Mutating a minibinder against a transketolase C-terminal domain

An arginine juts from an exposed strand of the target, next to a largely hydrophobic helix face. The target is a transketolase C-terminal domain-containing protein from a Treponema endosymbiont of Eucomonympha sp., and the binder has 63 residues. All structures and binding outcomes here are in silico predictions, judged from a modelled interface and never measured.

Target sequence: MYHESHPFSVGKSIEIKPCRDIAIFSMGSILPEVVSAALKLQERHINARVINVHTLKPIDKEAVIKAASETRILFSVEEHTVFGGLGGIIAEILAETGAGVKLKRIGLPDSFAAGYGSVQDVRRMNCLDSDSIFTVIYKSIEGEI

Starting binder: HHPTLAQVKRAVKRKRALARELGFELILSGELSERMYREIMAALAAFLRRQGRAEEVERILSQ

The two are predicted to dock like this:
Amino acid sequence: MYHESHPFSVGKSIEIKPCRDIAIFSMGSILPEVVSAALKLQERHINARVINVHTLKPIDKEAVIKAASETRILFSVEEHTVFGGLGGIIAEILAETGAGVKLKRIGLPDSFAAGYGSVQDVRRMNCLDSDSIFTVIYKSIEGEI
Amino acid sequence: HHPTLAQVKRAVKRKRALARELGFELILSGELSERMYREIMAALAAFLRRQGRAEEVERILSQ
């Protein structure tokens, strides 16, 4: 039950494997692709805190600050250009609070989305499918980007 | 259609239980659509099948 002894933060009760490696902020309908990518990361022993952002005004500033203090790298994933939107607001919070954590922004290029077709086809062409999201995050952790 | 408070509470509890089983922390700032919920459940089911936990897939999908 949401209001019982459990805290509002899902996954905090997973004490055997604390989720302190990375945090991934997701906004919009891309969330299932992000969850799928997090599962692939877990298979590689990388535990992720996945935070779904419903609104940018107001944004949950405390969730950003907490993630910055508790994880090594932050990621943002959105079906929007990384200039402005979710990634932009997170970058502003990190700059204003002086947090020294790295942020890697994943989203559409600063042009219109590439391709035409099903939602999944367009996501694949723009590297926003779960495999692409996993690859960008995994390479960022290994320092290959 | 708007979910009742009880439906919202059950959905949040299920998501928290699944995140715990999979070893990641899922934090939500709002409601998930039924479509997003079903897509997340499908991703979890596929993961469990790859892990050889097929019996758990049916239990989880029947929630």

The arginine is target R49, which forms a salt bridge with binder E25. The binder's strand pairs with the target's through backbone hydrogen bonds from E25, I27 and S29 to target A48, V50 and N52. The binder's second helix covers target L31, P32, V35, S36 and L39, and its R50 pairs with target E43. Each candidate mutates the working design, the best so far, and is compared with it. Mutations always refer to the binder.

P3Y+A17P+S29G ranks far higher than the start and becomes the working design. Position 3, in a loop, and position 17, in the first helix, make no lasting target contact. G29, just past the strand, keeps its backbone bond to target N52 but loses serine's bonds to the target backbone at N52 and H54. Binder L26 gains target V35, while L22 loses its packing with target L39. The strand may sit better, but no one mutation can be credited.

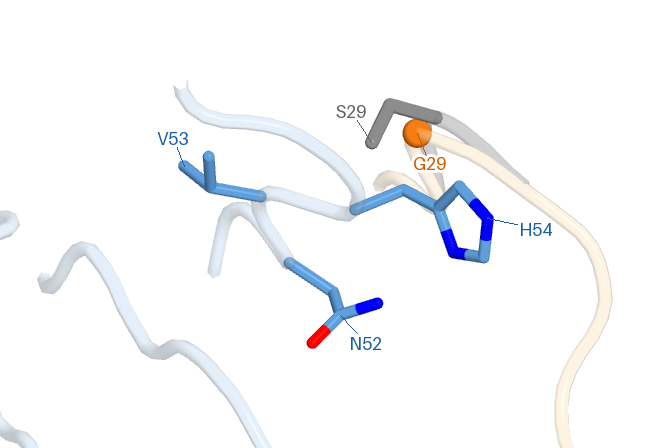
S29G near target N52, V53 and H54, with the old side chain gray, the new one orange and target residues blue. Throughout, dashed lines are the polar contacts of just the one model drawn; only those that persist from model to model count as bonds in the text.

Y37E scores far below the working design. Neither side chain at this second-helix position holds a target contact, yet binder E25 loses target C19 and L26 loses target V35, while F24 gains target A48. Any effect seems indirect, and the contacts do not reveal its cause.

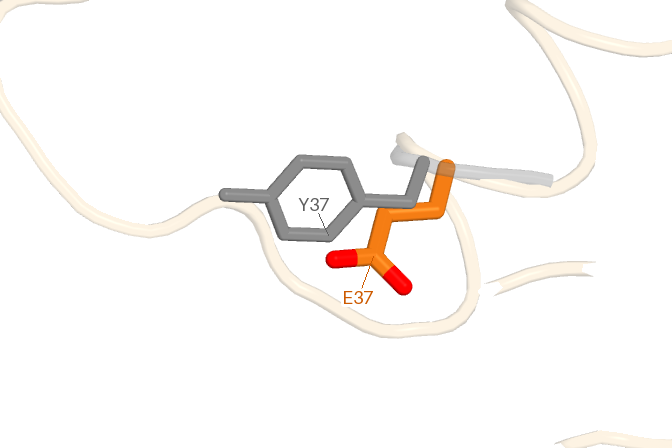
Y37E, with no target residue close enough to draw.

L26Q is predicted to weaken binding greatly. From the binder's strand, leucine rests against target V35 and V50, whereas glutamine keeps neither. The binder moves, and E25 loses its backbone bond to target A48 and its packing with target C19 and R49. A polar amide probably suits this greasy surface poorly.

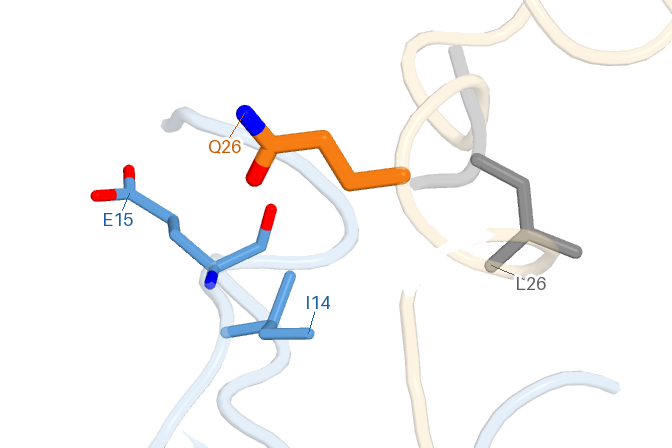
L26Q with target I14 and E15, the old binder laid onto the new pose.

I27L+E31S+M36Y ranks far lower. L27 preserves isoleucine's strand bonds and its contacts with target R49 and I51, and loop position 31 still only grazes target H54. In the second helix, Y36 touches target P32 in place of L31, and binder L26 and A43 lose target V35 and S36. Looser hydrophobic packing could be responsible, though the mutations cannot be separated.

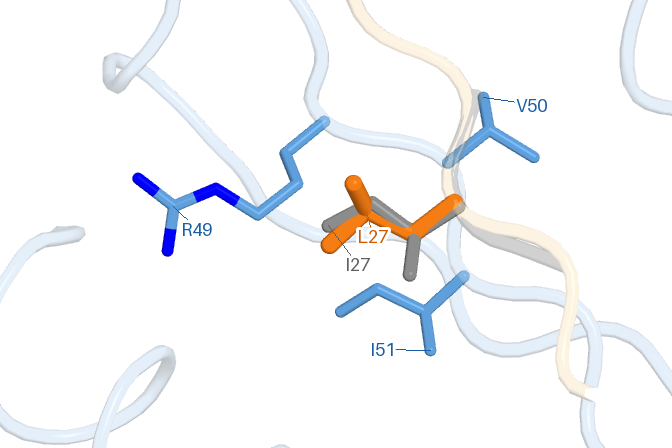
I27L beside target R49, V50 and I51.

L22A+I27P+G29S is predicted to bind worse. Position 22, in the first helix, stays marginal to the interface. The backbone bonds from positions 27 and 29 to target V50 and N52 vanish, and the binder settles differently. Proline has no amide hydrogen to donate, so it plausibly interrupts the strand pairing.

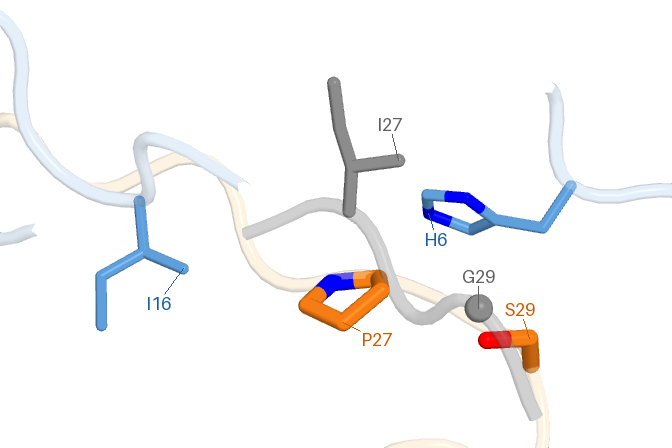
I27P and G29S with target H6 and I16, the old binder laid onto the new pose.

L22K+L28R+G30Q scores far below the working design. The original residues only brush the target: L22 at target Q42, L28 at target L31 and N52, and G30 at target H54. The candidate has no reliably modelled placement, so new contacts cannot be read. Charging two leucine positions may disturb the binder's own packing.

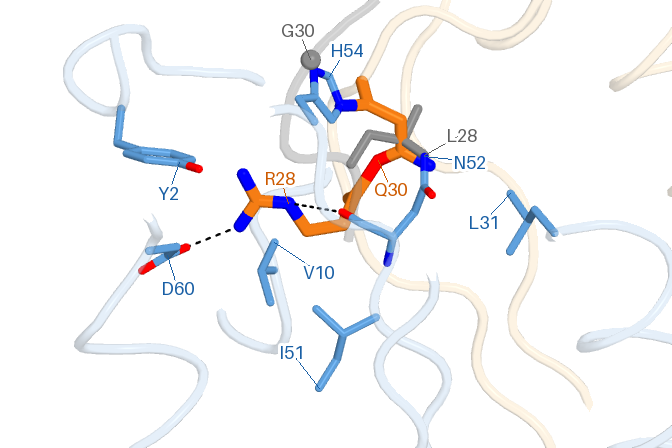
L28R and G30Q with target Y2, V10, L31, I51, N52, H54 and D60.

R20A+E21N+I27M ranks lower. In the first helix, alanine gives up the contact between binder R20 and target I16, while position 21 stays clear of the target. M27 retains isoleucine's packing partners and backbone bonds. The lost contact may matter, or flexible methionine may support the strand less well than branched isoleucine.

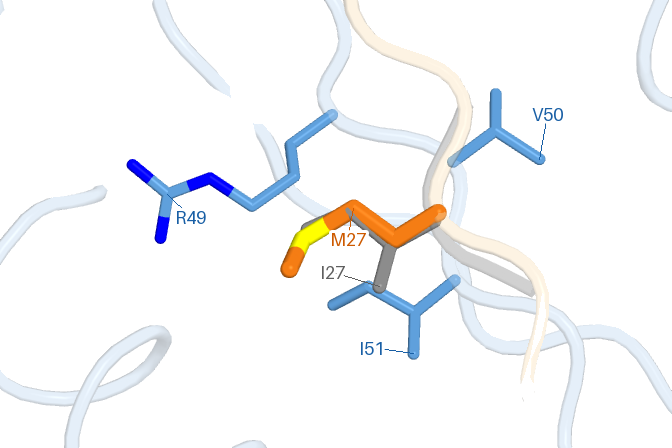
I27M beside target R49, V50 and I51.

R20Q+E39D+F47M is predicted to bind far worse. It alters three residues that touch the target: R20 at target I16 and, in the second helix, E39 at target P32 and F47 at target L39 and E43. Smaller side chains may cover these surfaces less well, but the modelled complex is too uncertain to tell.

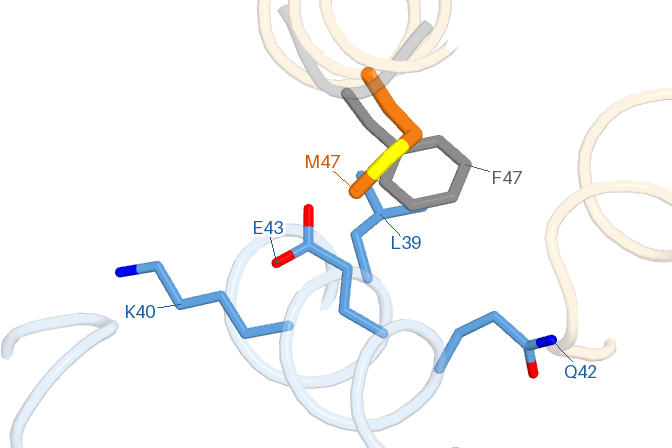
F47M with target L39, K40, Q42 and E43.

With Y3P+R20K+L22H, the design ranks far lower. This restores the original proline away from the interface, replaces the arginine against target I16 and puts a polar ring where leucine skims target Q42. No dependable binding geometry emerges, leaving the cause open.

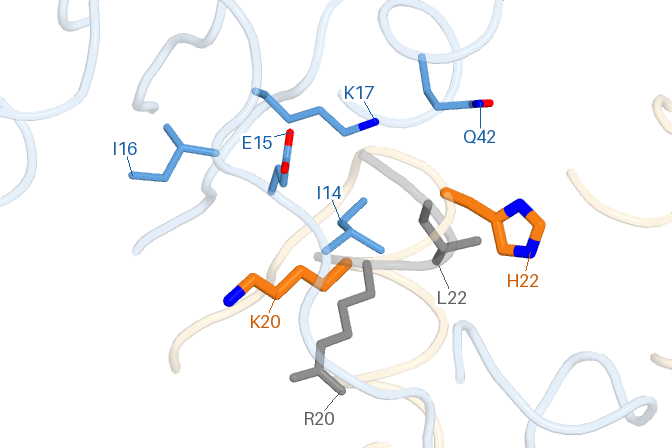
R20K and L22H with target I14, E15, I16, K17 and Q42.

Y37S is predicted to be harmful. Serine, like tyrosine, stays off the target, but binder F24 loses target A38 and A43 loses target S36, while M36 gains target P32. As with glutamate, the effect may pass through the binder's own structure in this version of the design.

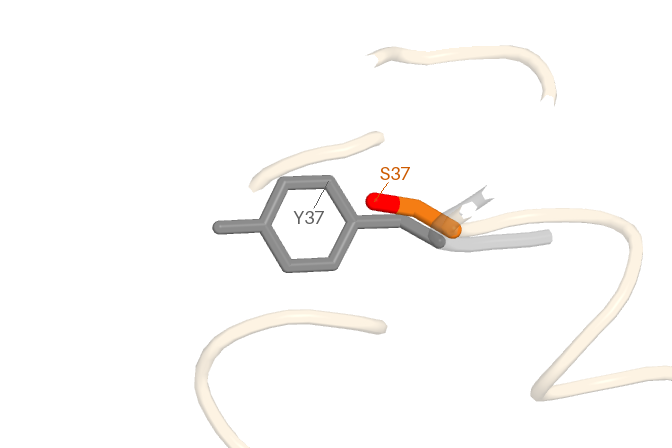
Y37S, with no target residue near enough to show.

L22K+L26F+I27T falls far below the working design in score. Besides charging position 22, it enlarges the side chain facing target V35 and V50 and puts a smaller, polar one against target R49 and I51. The model cannot place the binder convincingly, so crowding and lost hydrophobic contact are only possibilities.

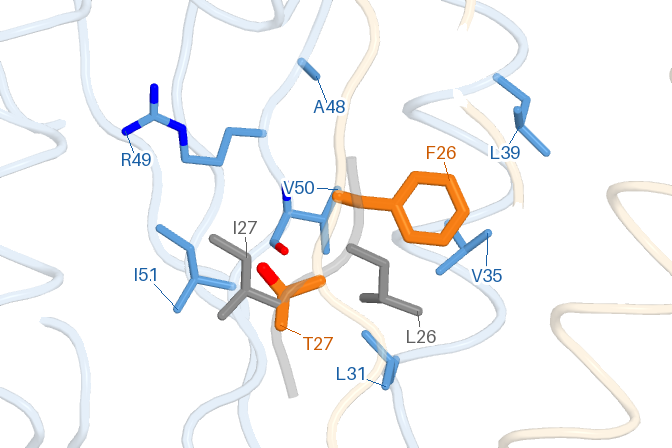
I27T and L26F with target L31, V35, L39, A48, R49, V50 and I51, the variant laid onto the earlier design's pose.

E21I+I27T+L32F also ranks far lower. Binder E21 has no lasting target partner, while L32, in the loop, leans on target L31. Again the placement is unreliable. Threonine keeps isoleucine's branching but offers target I51 less hydrocarbon, a possible cost that neither threonine candidate isolates.

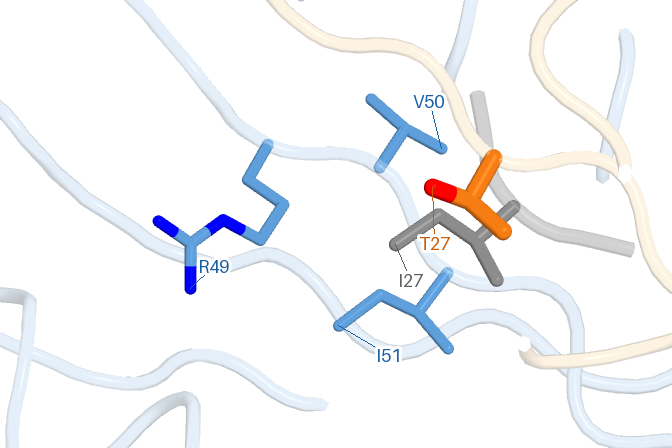
I27T near target R49, V50 and I51.

F24Y is predicted to weaken binding sharply. This strand phenylalanine nestles among target V35, A38, L39 and V50, and with tyrosine no trustworthy complex is obtained. The only addition is a hydroxyl, which suggests that this hydrophobic pocket has little room or polar support for one.

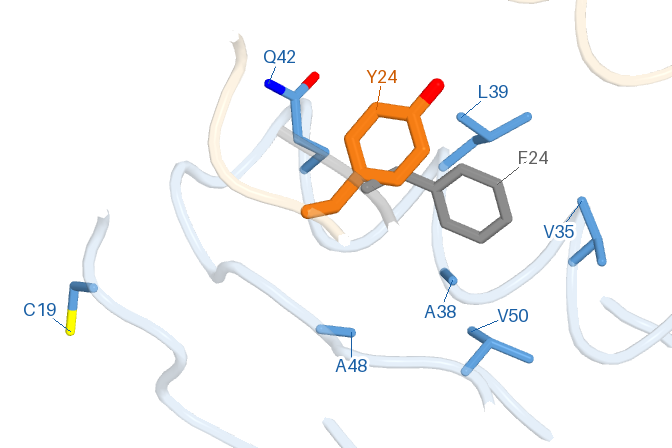
F24Y with target C19, V35, A38, L39, Q42, A48 and V50.

M41F is predicted to bind better and is carried forward. Neither residue at this second-helix position keeps contact with the target, so the interface offers no explanation. The ring might firm up the binder's own packing.

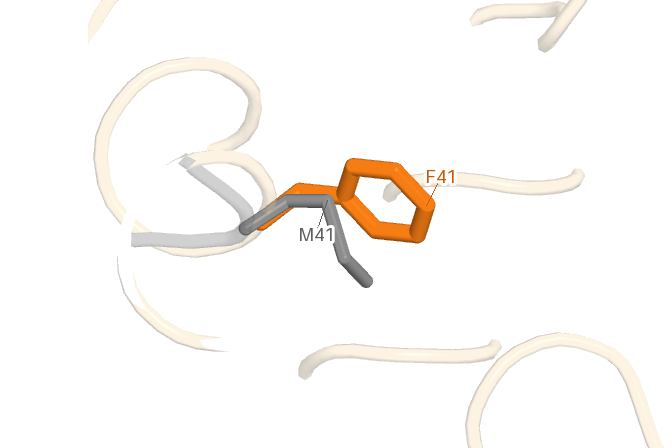
M41F, with no target residue within drawing range.

L22M+F24E+Q51L scores far below the new working design. M22 settles against target L39, and position 51 in the second helix loses a faint touch with target E43. E24 keeps none of phenylalanine's pocket contacts. The likeliest cost is the unfilled pocket, since burying a carboxylate among hydrocarbons is unfavorable.

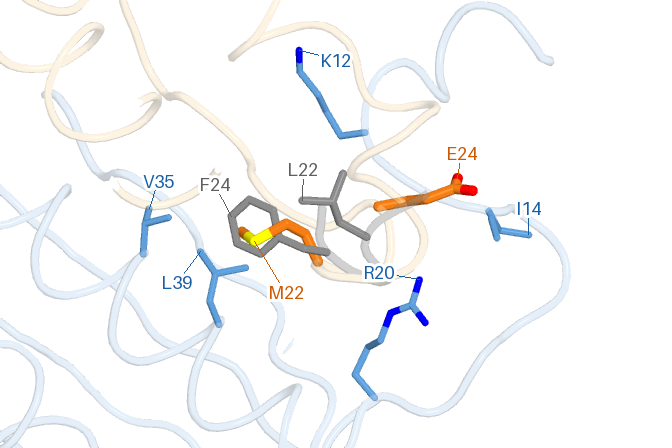
F24E and L22M with target K12, I14, R20, V35 and L39, the old binder laid onto the new pose.

Q7E+K15L+Y37E is predicted to strengthen binding and becomes the working design. Positions 7 and 15, in the first helix, and position 37 all remain off the target. Binder L22 gains a backbone hydrogen bond to target Q42, and G23 gains one to target A48, while G29 loses its bond to target N52. Y37E alone ranked far lower, so its effect apparently depends on its company, which now includes E7, L15 and F41.

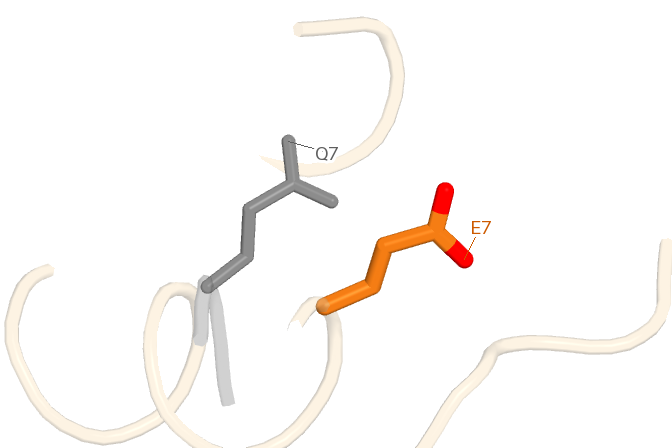
Q7E, with no target residue close enough to appear.

L22W+F24T+L26H ranks far lower. W22 keeps the bond to target Q42 and adds packing with target L39 and Q42. Of the old pocket, however, T24 retains only target V50, which H26 merely grazes. The binder slides, and G23 and E25 lose their backbone bonds to target A48. Extra contact at the rim seemingly cannot replace the hydrophobic center.

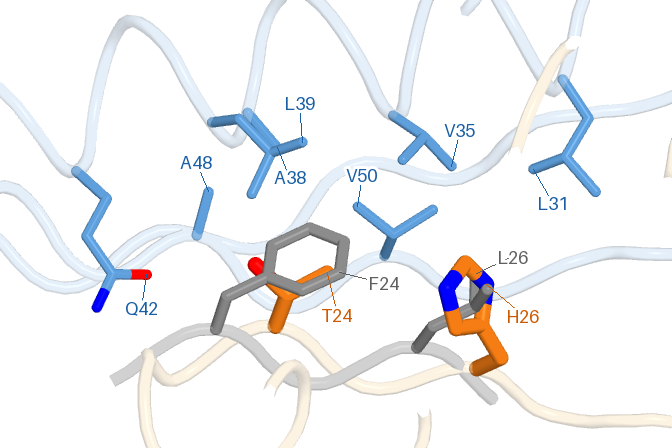
F24T and L26H with target L31, V35, A38, L39, Q42, A48 and V50.

F24Y, tried on the current working design, is again predicted to be very harmful. This time the contacts are readable: tyrosine keeps target A38, L39 and V50 but loses V35. Binder E25 trades target C19 for a salt bridge with target R20, which also lies close to the like-charged binder R20. The hydroxyl may keep the ring from seating fully.

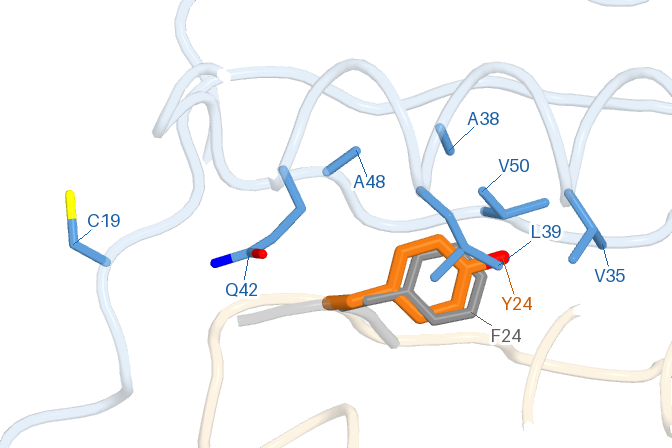
F24Y among target C19, V35, A38, L39, Q42, A48 and V50.

R20K is predicted to be harmless, ranking about level, and is not kept. Arginine only skims target I16, K17 and C19. Lysine lies near the positive target R20, while binder E25 gains a salt bridge to that residue and loses target C19. The repulsion and attraction may roughly cancel.

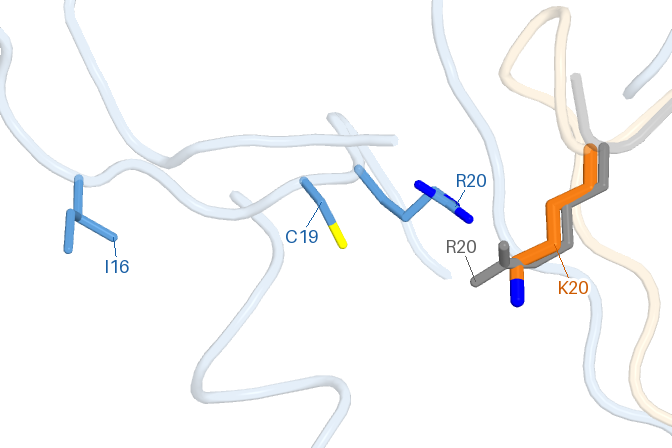
R20K with target I16, C19 and R20.

The best design overall carries P3Y+Q7E+K15L+A17P+S29G+Y37E+M41F. It ranks far higher than the start, and its interface is predicted with confidence.

Final binder: HHYTLAEVKRAVKRLRPLARELGFELILGGELSERMEREIFAALAAFLRRQGRAEEVERILSQ

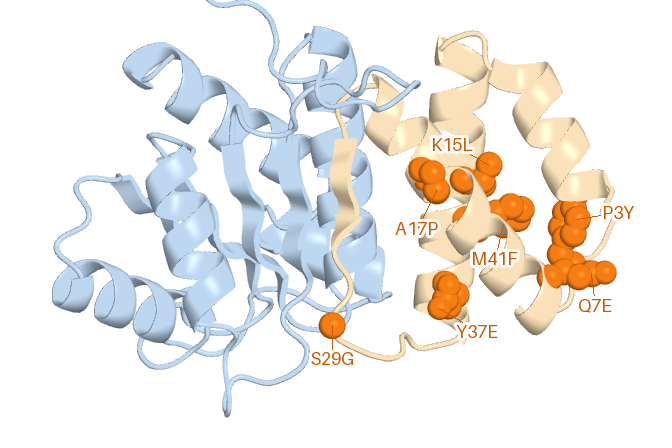
The final complex, with the target pale blue, the binder pale orange and side chains that differ from the start as orange spheres.

Against this target, the predictions favor a binder strand whose backbone at G23, E25 and I27 pairs with target A48, V50 and N52. The clearest side-chain preferences are phenylalanine at binder position 24, in the pocket of target V35, A38, L39 and V50, and leucine at 26, against target V35 and V50. Binder E25 supplies an acid for target R49, and I27 a branched hydrophobe for target R49 and I51. Every candidate replacing I27 ranks lower, though always with other mutations.

The favored design also covers target L31, P32, V35 and L39 with hydrophobic binder residues L32, M36, I40, L44 and F47, and pairs binder R50 with target E43, although none of these is tested alone. The predictions argue against polar groups at binder positions 24 and 26, even a single hydroxyl, and less directly against proline in the strand. The gains come from candidates that leave this core intact and mutate positions mostly outside the interface, where a mutation's effect can depend on the rest of the binder.